# Side-chain replacements at the interface of a minibinder and a ChrB C-terminal domain

## The starting design

The starting design was a helical minibinder of 80 residues, modeled against a ChrB C-terminal domain-containing protein from Pseudomonadota. All structures and binding outcomes here are model predictions, and experiments might show something different.

Target sequence: MLSPGEPQAVDGAIALLDRASYQARTWATRRHLWVDRAASAWLIKRFIDPQASFLWLDSPADCPADALGFDFDLATFTHIGDRVMFEVLRASFGVGNDKGLMGLGAMVHALDVGGSFVPEAAGFEAMLGGVRQRVADDDHLMREIGAVLDSLYLHFSGESQPARGKNKEIT

Starting binder sequence: SLEELKRELEERIEFFINFGRRRYGNEFDEEEFKELARKGDYEGMIKFAEEFKKEYPDDGEKPAKRLIRLLEAYIKALSQ

Predicted complex (target, then binder):
Amino acid sequence: MLSPGEPQAVDGAIALLDRASYQARTWATRRHLWVDRAASAWLIKRFIDPQASFLWLDSPADCPADALGFDFDLATFTHIGDRVMFEVLRASFGVGNDKGLMGLGAMVHALDVGGSFVPEAAGFEAMLGGVRQRVADDDHLMREIGAVLDSLYLHFSGESQPARGKNKEIT
Amino acid sequence: SLEELKRELEERIEFFINFGRRRYGNEFDEEEFKELARKGDYEGMIKFAEEFKKEYPDDGEKPAKRLIRLLEAYIKALSQ
């Protein structure tokens, strides 16, 4: 039985959700963020729920009943097949056709699942590891890694050219 | 097919080894796991991955679960 509020998992299919129903919510996942969970939190804040609040859980059991859990067993959003959480969220909220998000998705997939080569992946993982060693908690981590993900988003979008005009920033 | 499942398992084993090495370095018992794989000790590999999952609940859970799932499927397929 799926938990209340969890989309019905179907082989290869994900139901489309209305972002309007997911605004100003508390989202929760396991603390000590790494590639997929950090990218997923970034995606939520930038593209799904700009007023999101995050809880970094010591244990999935601590997830409040009114919070939207992601990337743990019985969470509101959990993995489906070989998809990483970033991919599930992109599909669930219809934000997946964006070239920048496709590039970030490929990077996260390569680091979490393997398969394709993404030149940026090793660099991102190294930077994430370095930031993790310097910061006190996941809130500080997300401030620093969020900026890196913003930059990679523009890079994958084709916004990384050395032009003098400012590229649009997604915030 | 059993042949396809074995191929998927071999790829998943290689990924697990590379993930453990990249993320945890010398703390990951790489040579122990490689020996289990060389011997085809699939139940030993499940036990290793369960311990890995407990030791590294932060980011070890997903790669361990993915490996265990495929190992269990392969063991079941061999029994048929």

The binder sat on the target through helix 1, helix 4 and the loop preceding helix 4. In helix 1, F15 lay against target residues L111 to G114, R12 hydrogen-bonded to the backbone of target V113, R22 paired with target E125, and R23 rested on target W34. In the loop, D58 and D59 engaged target R37.

Helix 4 faced a largely acidic surface. Its K62 formed salt bridges with target D36, D71 and D112, K65 with target D73, and R66 with target D112, while E61 paired with target R30 and R69 hydrogen-bonded to target H79. Each mutant was built from, and compared with, the best design so far, termed the current lead.

## Helix 1 and its flanking contacts

For F15M/F19W, the model expected binding to fall. F15 had covered target L111 to G114, while F19 only grazed target L111. The mutant could not be placed with confidence, so its contacts were unknown. Flexible methionine may have been a poor substitute for a flat ring, or the larger tryptophan may have crowded the site.

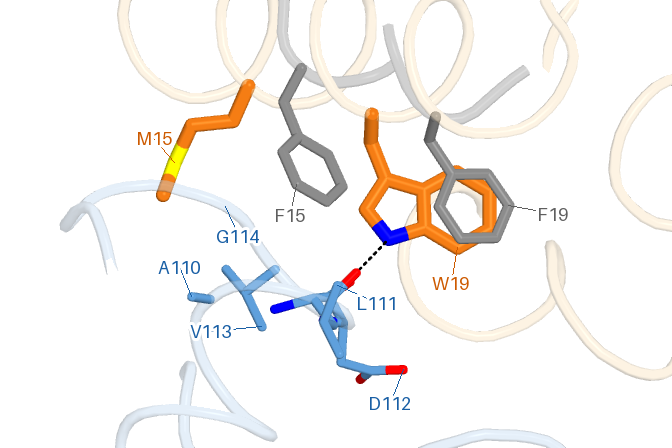
Binder replacements F15M/F19W beside target A110 to G114, with old side chains in gray, new ones in orange and target residues in blue. The close-ups each come from a single predicted structure, whose polar contacts are dashed; some don't hold up in repeat predictions, and the text doesn't count them.

The next mutant modeled was R23Q/R69K, and it appeared to impair binding. Q23 exchanged packing on target W34 for a hydrogen bond to target R132, and K69 exchanged the bond to target H79 for a salt bridge with target D82. Binder K62 also stopped packing against target D71. The new polar contacts apparently did not repay what was lost.

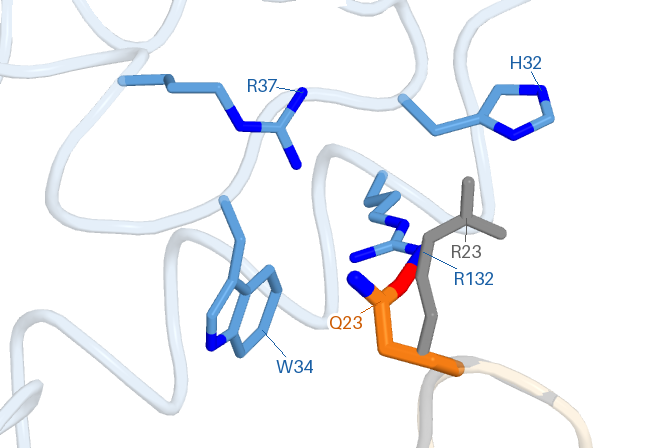
R23Q near target H32, W34, R37 and R132, with the old binder overlaid on the new pose.

For this binder, R12L/R22V was predicted to hinder binding severely. Neither aliphatic side chain could reproduce the hydrogen bond from R12 to the target V113 backbone or the salt bridge from R22 to target E125. No reliable pose emerged, plausibly because helix 1 had lost polar anchors on either side of F15.

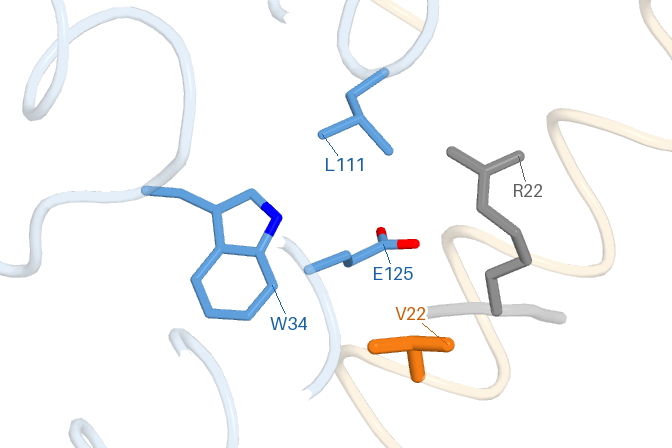
R22V with target W34, L111 and E125.

Set against the current lead, R12M/F15A was computed to be far worse. Methionine offered no comparable donor for the target V113 backbone, and alanine removed the ring covering target L111 to G114. The pose was again uncertain, and either loss could have been responsible.

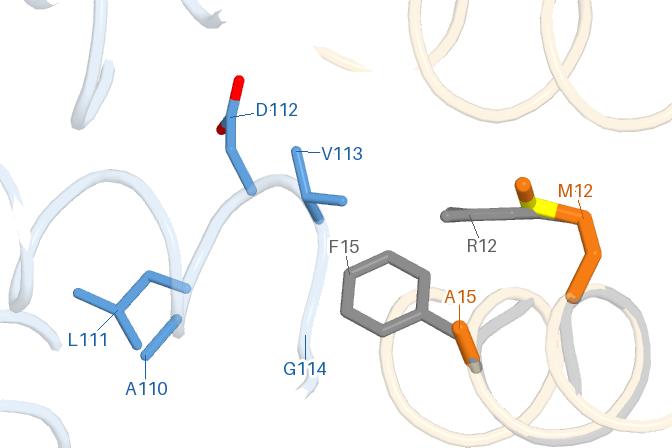
R12M/F15A beside target A110 to G114, with the mutant overlaid on the earlier pose.

The binding prediction for R22E/E61R was a large loss. Both replacements reversed a charge in a salt bridge. In the old arrangement, E22 would face target E125 and R61 would face target R30. Such repulsion could explain the lack of a dependable pose, even though E61 had itself been close to the like charge of target D73.

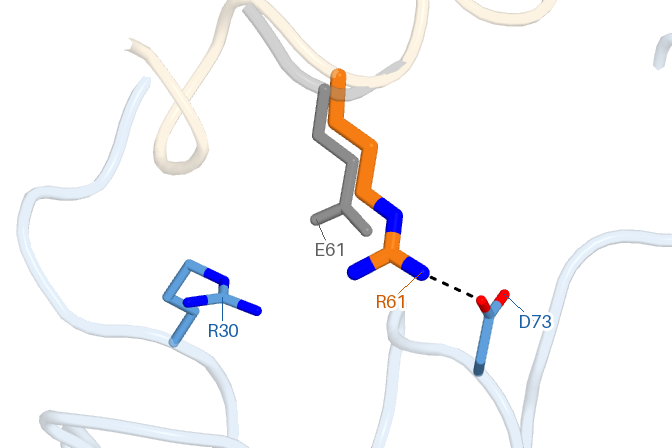
E61R with target R30 and D73.

## The periphery, the loop and helix 4

For E8Q/F52Y, the model expected binding to rise. Neither position, in helix 1 and helix 3 respectively, touched the target steadily before or after. Elsewhere, R22 gained packing on target E125 and R23 approached the like charge of target R37, while D58 lost its backbone bond to target R37 and K62 its packing on target D71. These shifts did not readily explain the gain. The mutant became the current lead.

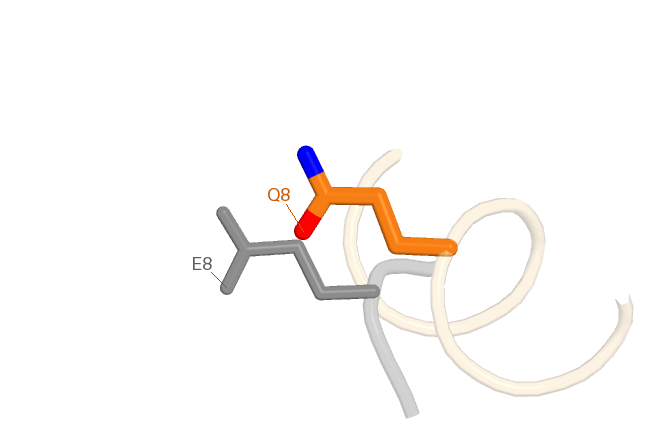
E8Q, with no target residue near enough to be drawn.

When R23E/D58Y was modeled, it appeared to impair binding greatly. R23 had rested on target W34 despite the nearby positive charges of target R37 and R132, and D58 had only brushed the target. Glutamate might have seemed a better electrostatic match, but no trustworthy pose was found. Lost packing at 23 or excess bulk at 58 may have outweighed any attraction.

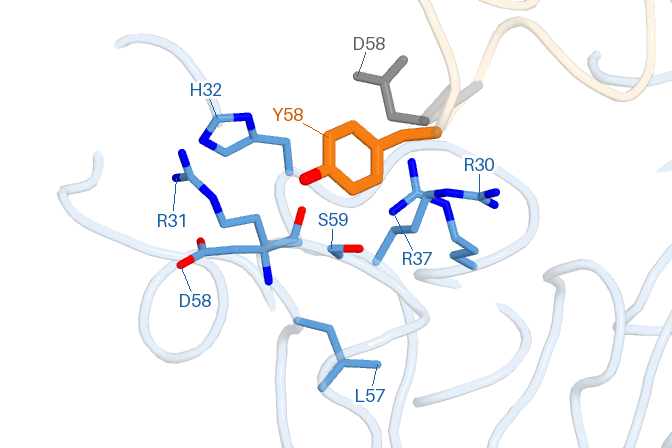
D58Y near target R30 to H32, R37 and L57 to S59, with the mutant overlaid on the earlier pose.

In this background, F15R/D59Y was predicted to hinder binding sharply. R15 hydrogen-bonded to the backbone of target A110 and L111 in place of the ring's broad packing. Y59 bonded to the backbone of target H32 and lay against target H32, W34 and R37, but gave up the salt bridge to target R37. The added hydrogen bonds seemed poor compensation for an aromatic surface and a charge pair.

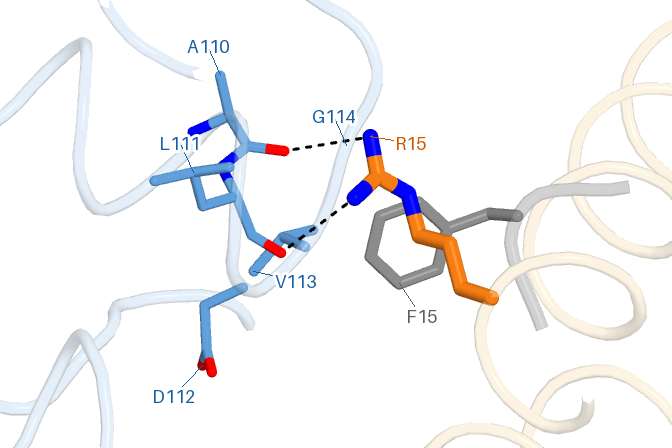
F15R beside target A110 to G114.

Relative to the current lead, R23Q/K65M was computed to be much worse. Q23 scarcely reached target W34, and M65 had no lasting contact where lysine had paired with target D73. R22 also lost its packing on target E125. The loop gained polar contacts with target H32, R37 and R132, but these apparently could not offset the losses along the helices.

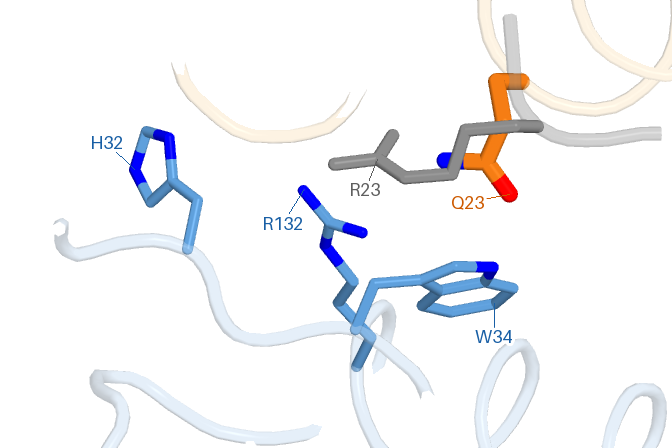
R23Q with target H32, W34 and R132.

The predicted result of E61M/R69H was a loss of binding. In the current lead, E61 paired with target R30 and R69 with target D82, whereas neither new side chain held a steady contact. The backbone bond from binder P57 to target R30 also disappeared. Removing these interactions probably cost more than was saved by relieving repulsion from target D73.

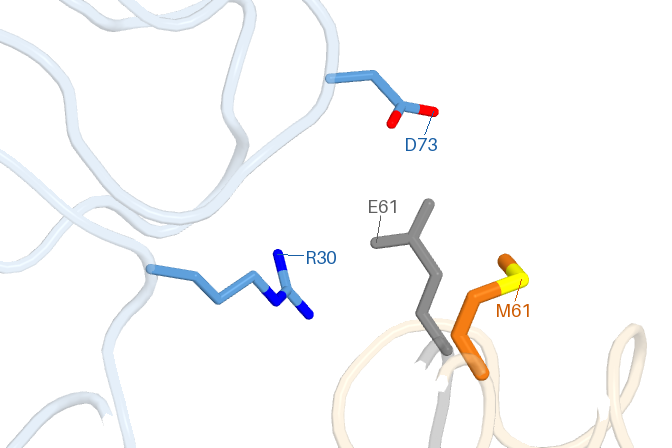
E61M with target R30 and D73.

## The margins of helices 1 and 4, and helix 3

For R12Q/K65E, the model expected binding to rise. Q12 preserved the hydrogen bond to the target V113 backbone, which suggested that this site needed a donor more than a positive charge. E65 hydrogen-bonded to target H79 in place of the salt bridge with target D73.

The pose shifted, bringing E61 against target H79 and K62 against target V84, although K62 lost its salt bridge with target D112 and D59 approached that residue's like charge. The gain may have reflected this reseating and could not be assigned to either replacement alone. Both were carried into the new lead.

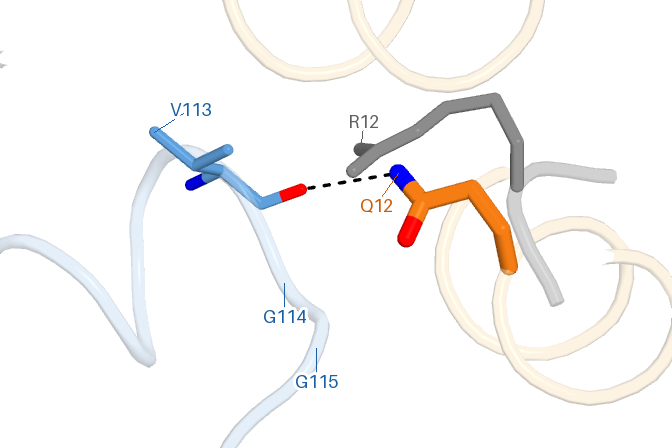
R12Q beside target V113, G114 and G115.

Modeled next was the double reversion Q8E/Y52F, which appeared to impair binding. Q8 had only skimmed target P7, and neither E8 nor either aromatic residue at 52 made a steady contact. The pose moved nonetheless: D58 paired with target R30, while K62 lost packing on target D112 and R66 on target E6. Any effect of these positions was probably indirect.

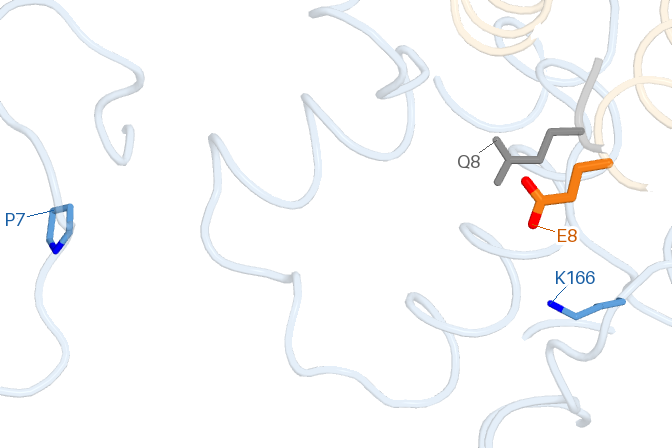
Q8E with target P7 and K166.

For this binder, Q8E/E65D was predicted to help binding. Position 8 lost its faint contact with target P7, and the shorter D65 no longer bonded to target H79. D58 regained its backbone bond to target R37, while R66 and R69 let go of target E6 and A9. The contacts gave no clear reason for the gain, but the mutant became the current lead. Since Q8E had now appeared in both a gain and a loss, Y52F was the likelier cause of the preceding decline.

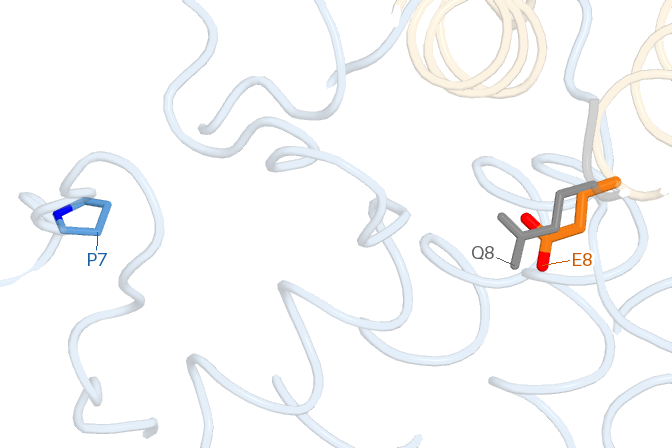
Q8E with target P7.

## The acidic patch and the surface around target W34

Compared with the current lead, K62E/R66N was computed to be far worse. K62 had formed salt bridges with target D36 and D71 and lain against target H79 and D112, while R66 covered target V113 and G114. The mutant had no well-defined pose. Glutamate would probably be repelled by this cluster of aspartates, and asparagine would lack the reach of arginine.

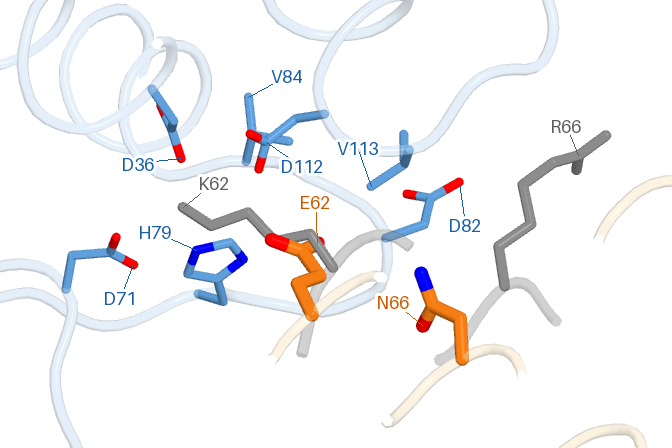
K62E/R66N among target D36, D71, H79, D82, V84, D112 and V113.

The binding prediction for P57Y/D59F was a large loss. P57 had rested on target R30, and D59 had lain against target W34 while pairing with target R37. The model could not settle on a placement. As with D59Y, an aromatic ring removed the charge that complemented target R37, and replacing proline may also have loosened the loop.

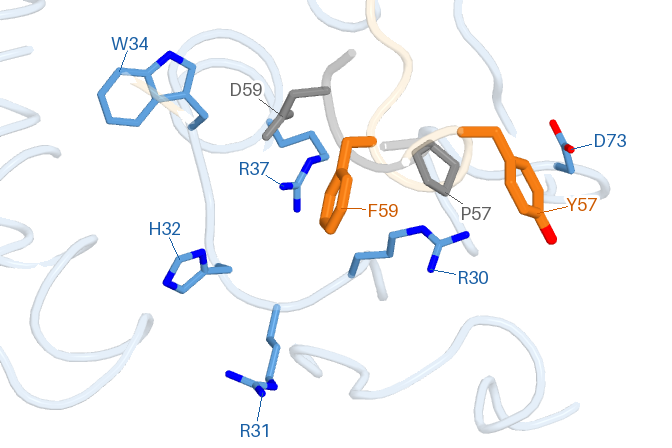
P57Y/D59F near target R30 to H32, W34, R37 and D73, with the mutant overlaid on the earlier pose.

For P57E/R69K, the model expected binding to fall steeply. Despite its complementary charge, E57 made only glancing contact with target R30, and K69 did not maintain the salt bridge with target D82. Binder F19, which in the current lead packed against target W34 and D112, lost both contacts, and D58 lost its backbone bond to target R37. The disturbance thus seemed to spread across the interface.

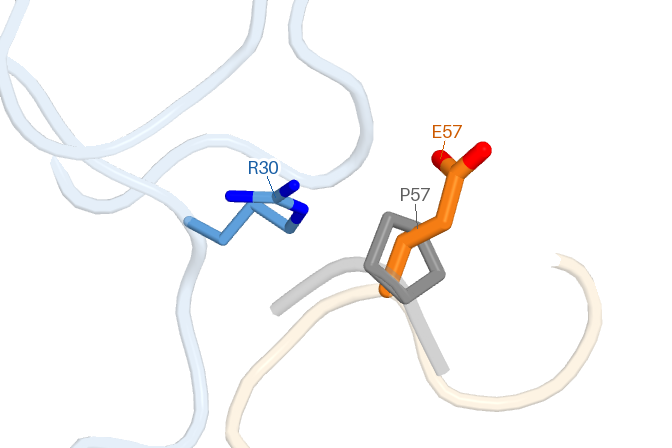
P57E with target R30.

When F15L/R23Q was modeled, it appeared to impair binding severely, and the pose could not be resolved. Leucine kept position 15 hydrophobic but lacked the flat ring that had covered target L111 to G114. Glutamine replaced an arginine that by now both rested on target W34 and bonded to the backbone of target H32. Either could have contributed, as every mutant altering these positions had fared worse.

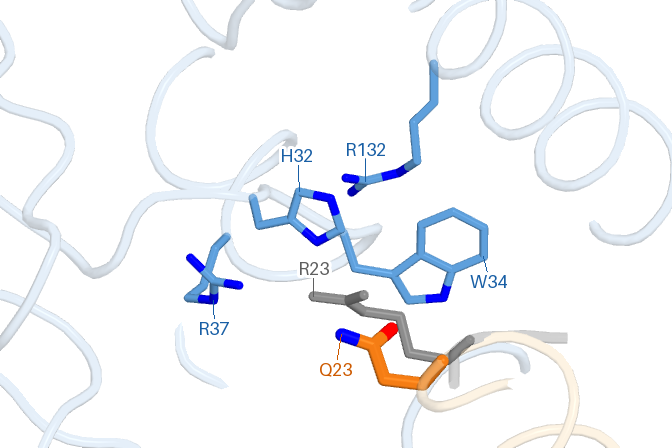
R23Q near target H32, W34, R37 and R132, with the mutant overlaid on the earlier pose.

In the same lead, P57S/R69K was predicted to hinder binding greatly. S57 hardly met target R30, and K69 again failed to hold target D82. F19 lost its packing on target W34 and D112, and R23 its bond to target H32. The similar results with serine and glutamate pointed to the loss of proline's rigidity, the shared R69K, or both.

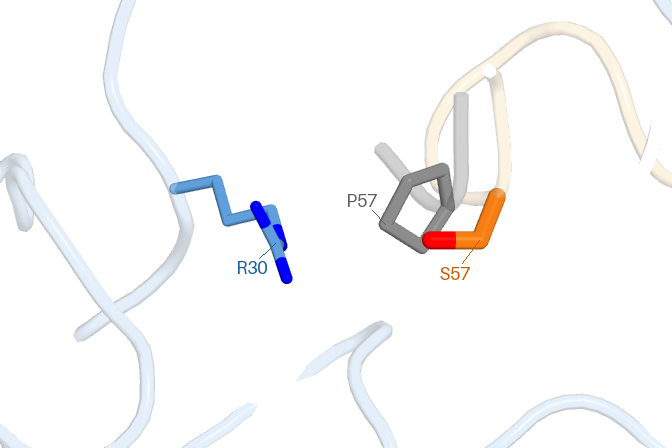
P57S with target R30.

## What the target asks of a binder

The best design overall was the lead obtained with Q8E/E65D. It differed from the start by R12Q/F52Y/K65D, had a confidently modeled interface, and was predicted to bind far better.

Final binder sequence: SLEELKRELEEQIEFFINFGRRRYGNEFDEEEFKELARKGDYEGMIKFAEEYKKEYPDDGEKPADRLIRLLEAYIKALSQ

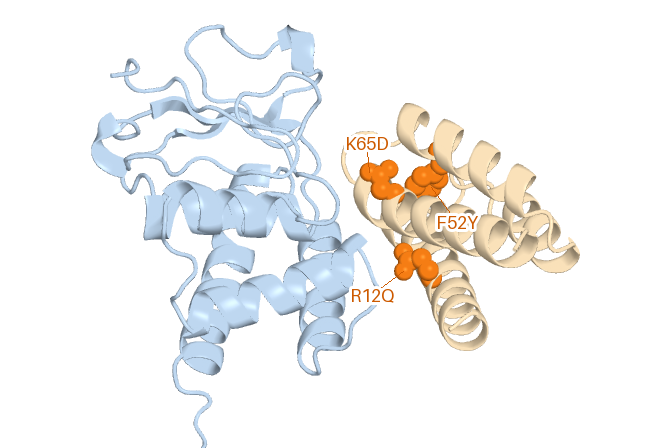
The final complex, with the target in pale blue, the binder in pale orange and side chains that differ from the start as orange spheres.

Because replacements were made in pairs, the preferences at single positions remained inferences. In helix 1, the predictions favored phenylalanine at 15 against target L111 to G114, phenylalanine at 19 against target W34 and D112, and a hydrogen-bond donor such as glutamine at 12 for the target V113 backbone. They also favored arginine at 22 for target E125 and at 23 for target W34 and H32.

In the loop, they favored proline at 57 beside target R30 and aspartates at 58 and 59 near target R37. In helix 4, they favored glutamate at 61 beside target H79, lysine at 62 between target D36 and D71, and arginine at 66 and 69, reaching target V113 and G114 and target D82 respectively. An acidic residue at 65 and tyrosine at 52 accompanied the gains, although neither touched the target steadily in the final design.

The predictions argued against replacing the ring at 15, placing aliphatic residues at 12 or 22, reversing the charges at 22, 23, 61 or 62, shortening the arginines at 23, 66 or 69, and introducing aromatic bulk into the loop. Overall, they favored keeping the central packing and charge pairs intact while adjusting the margins.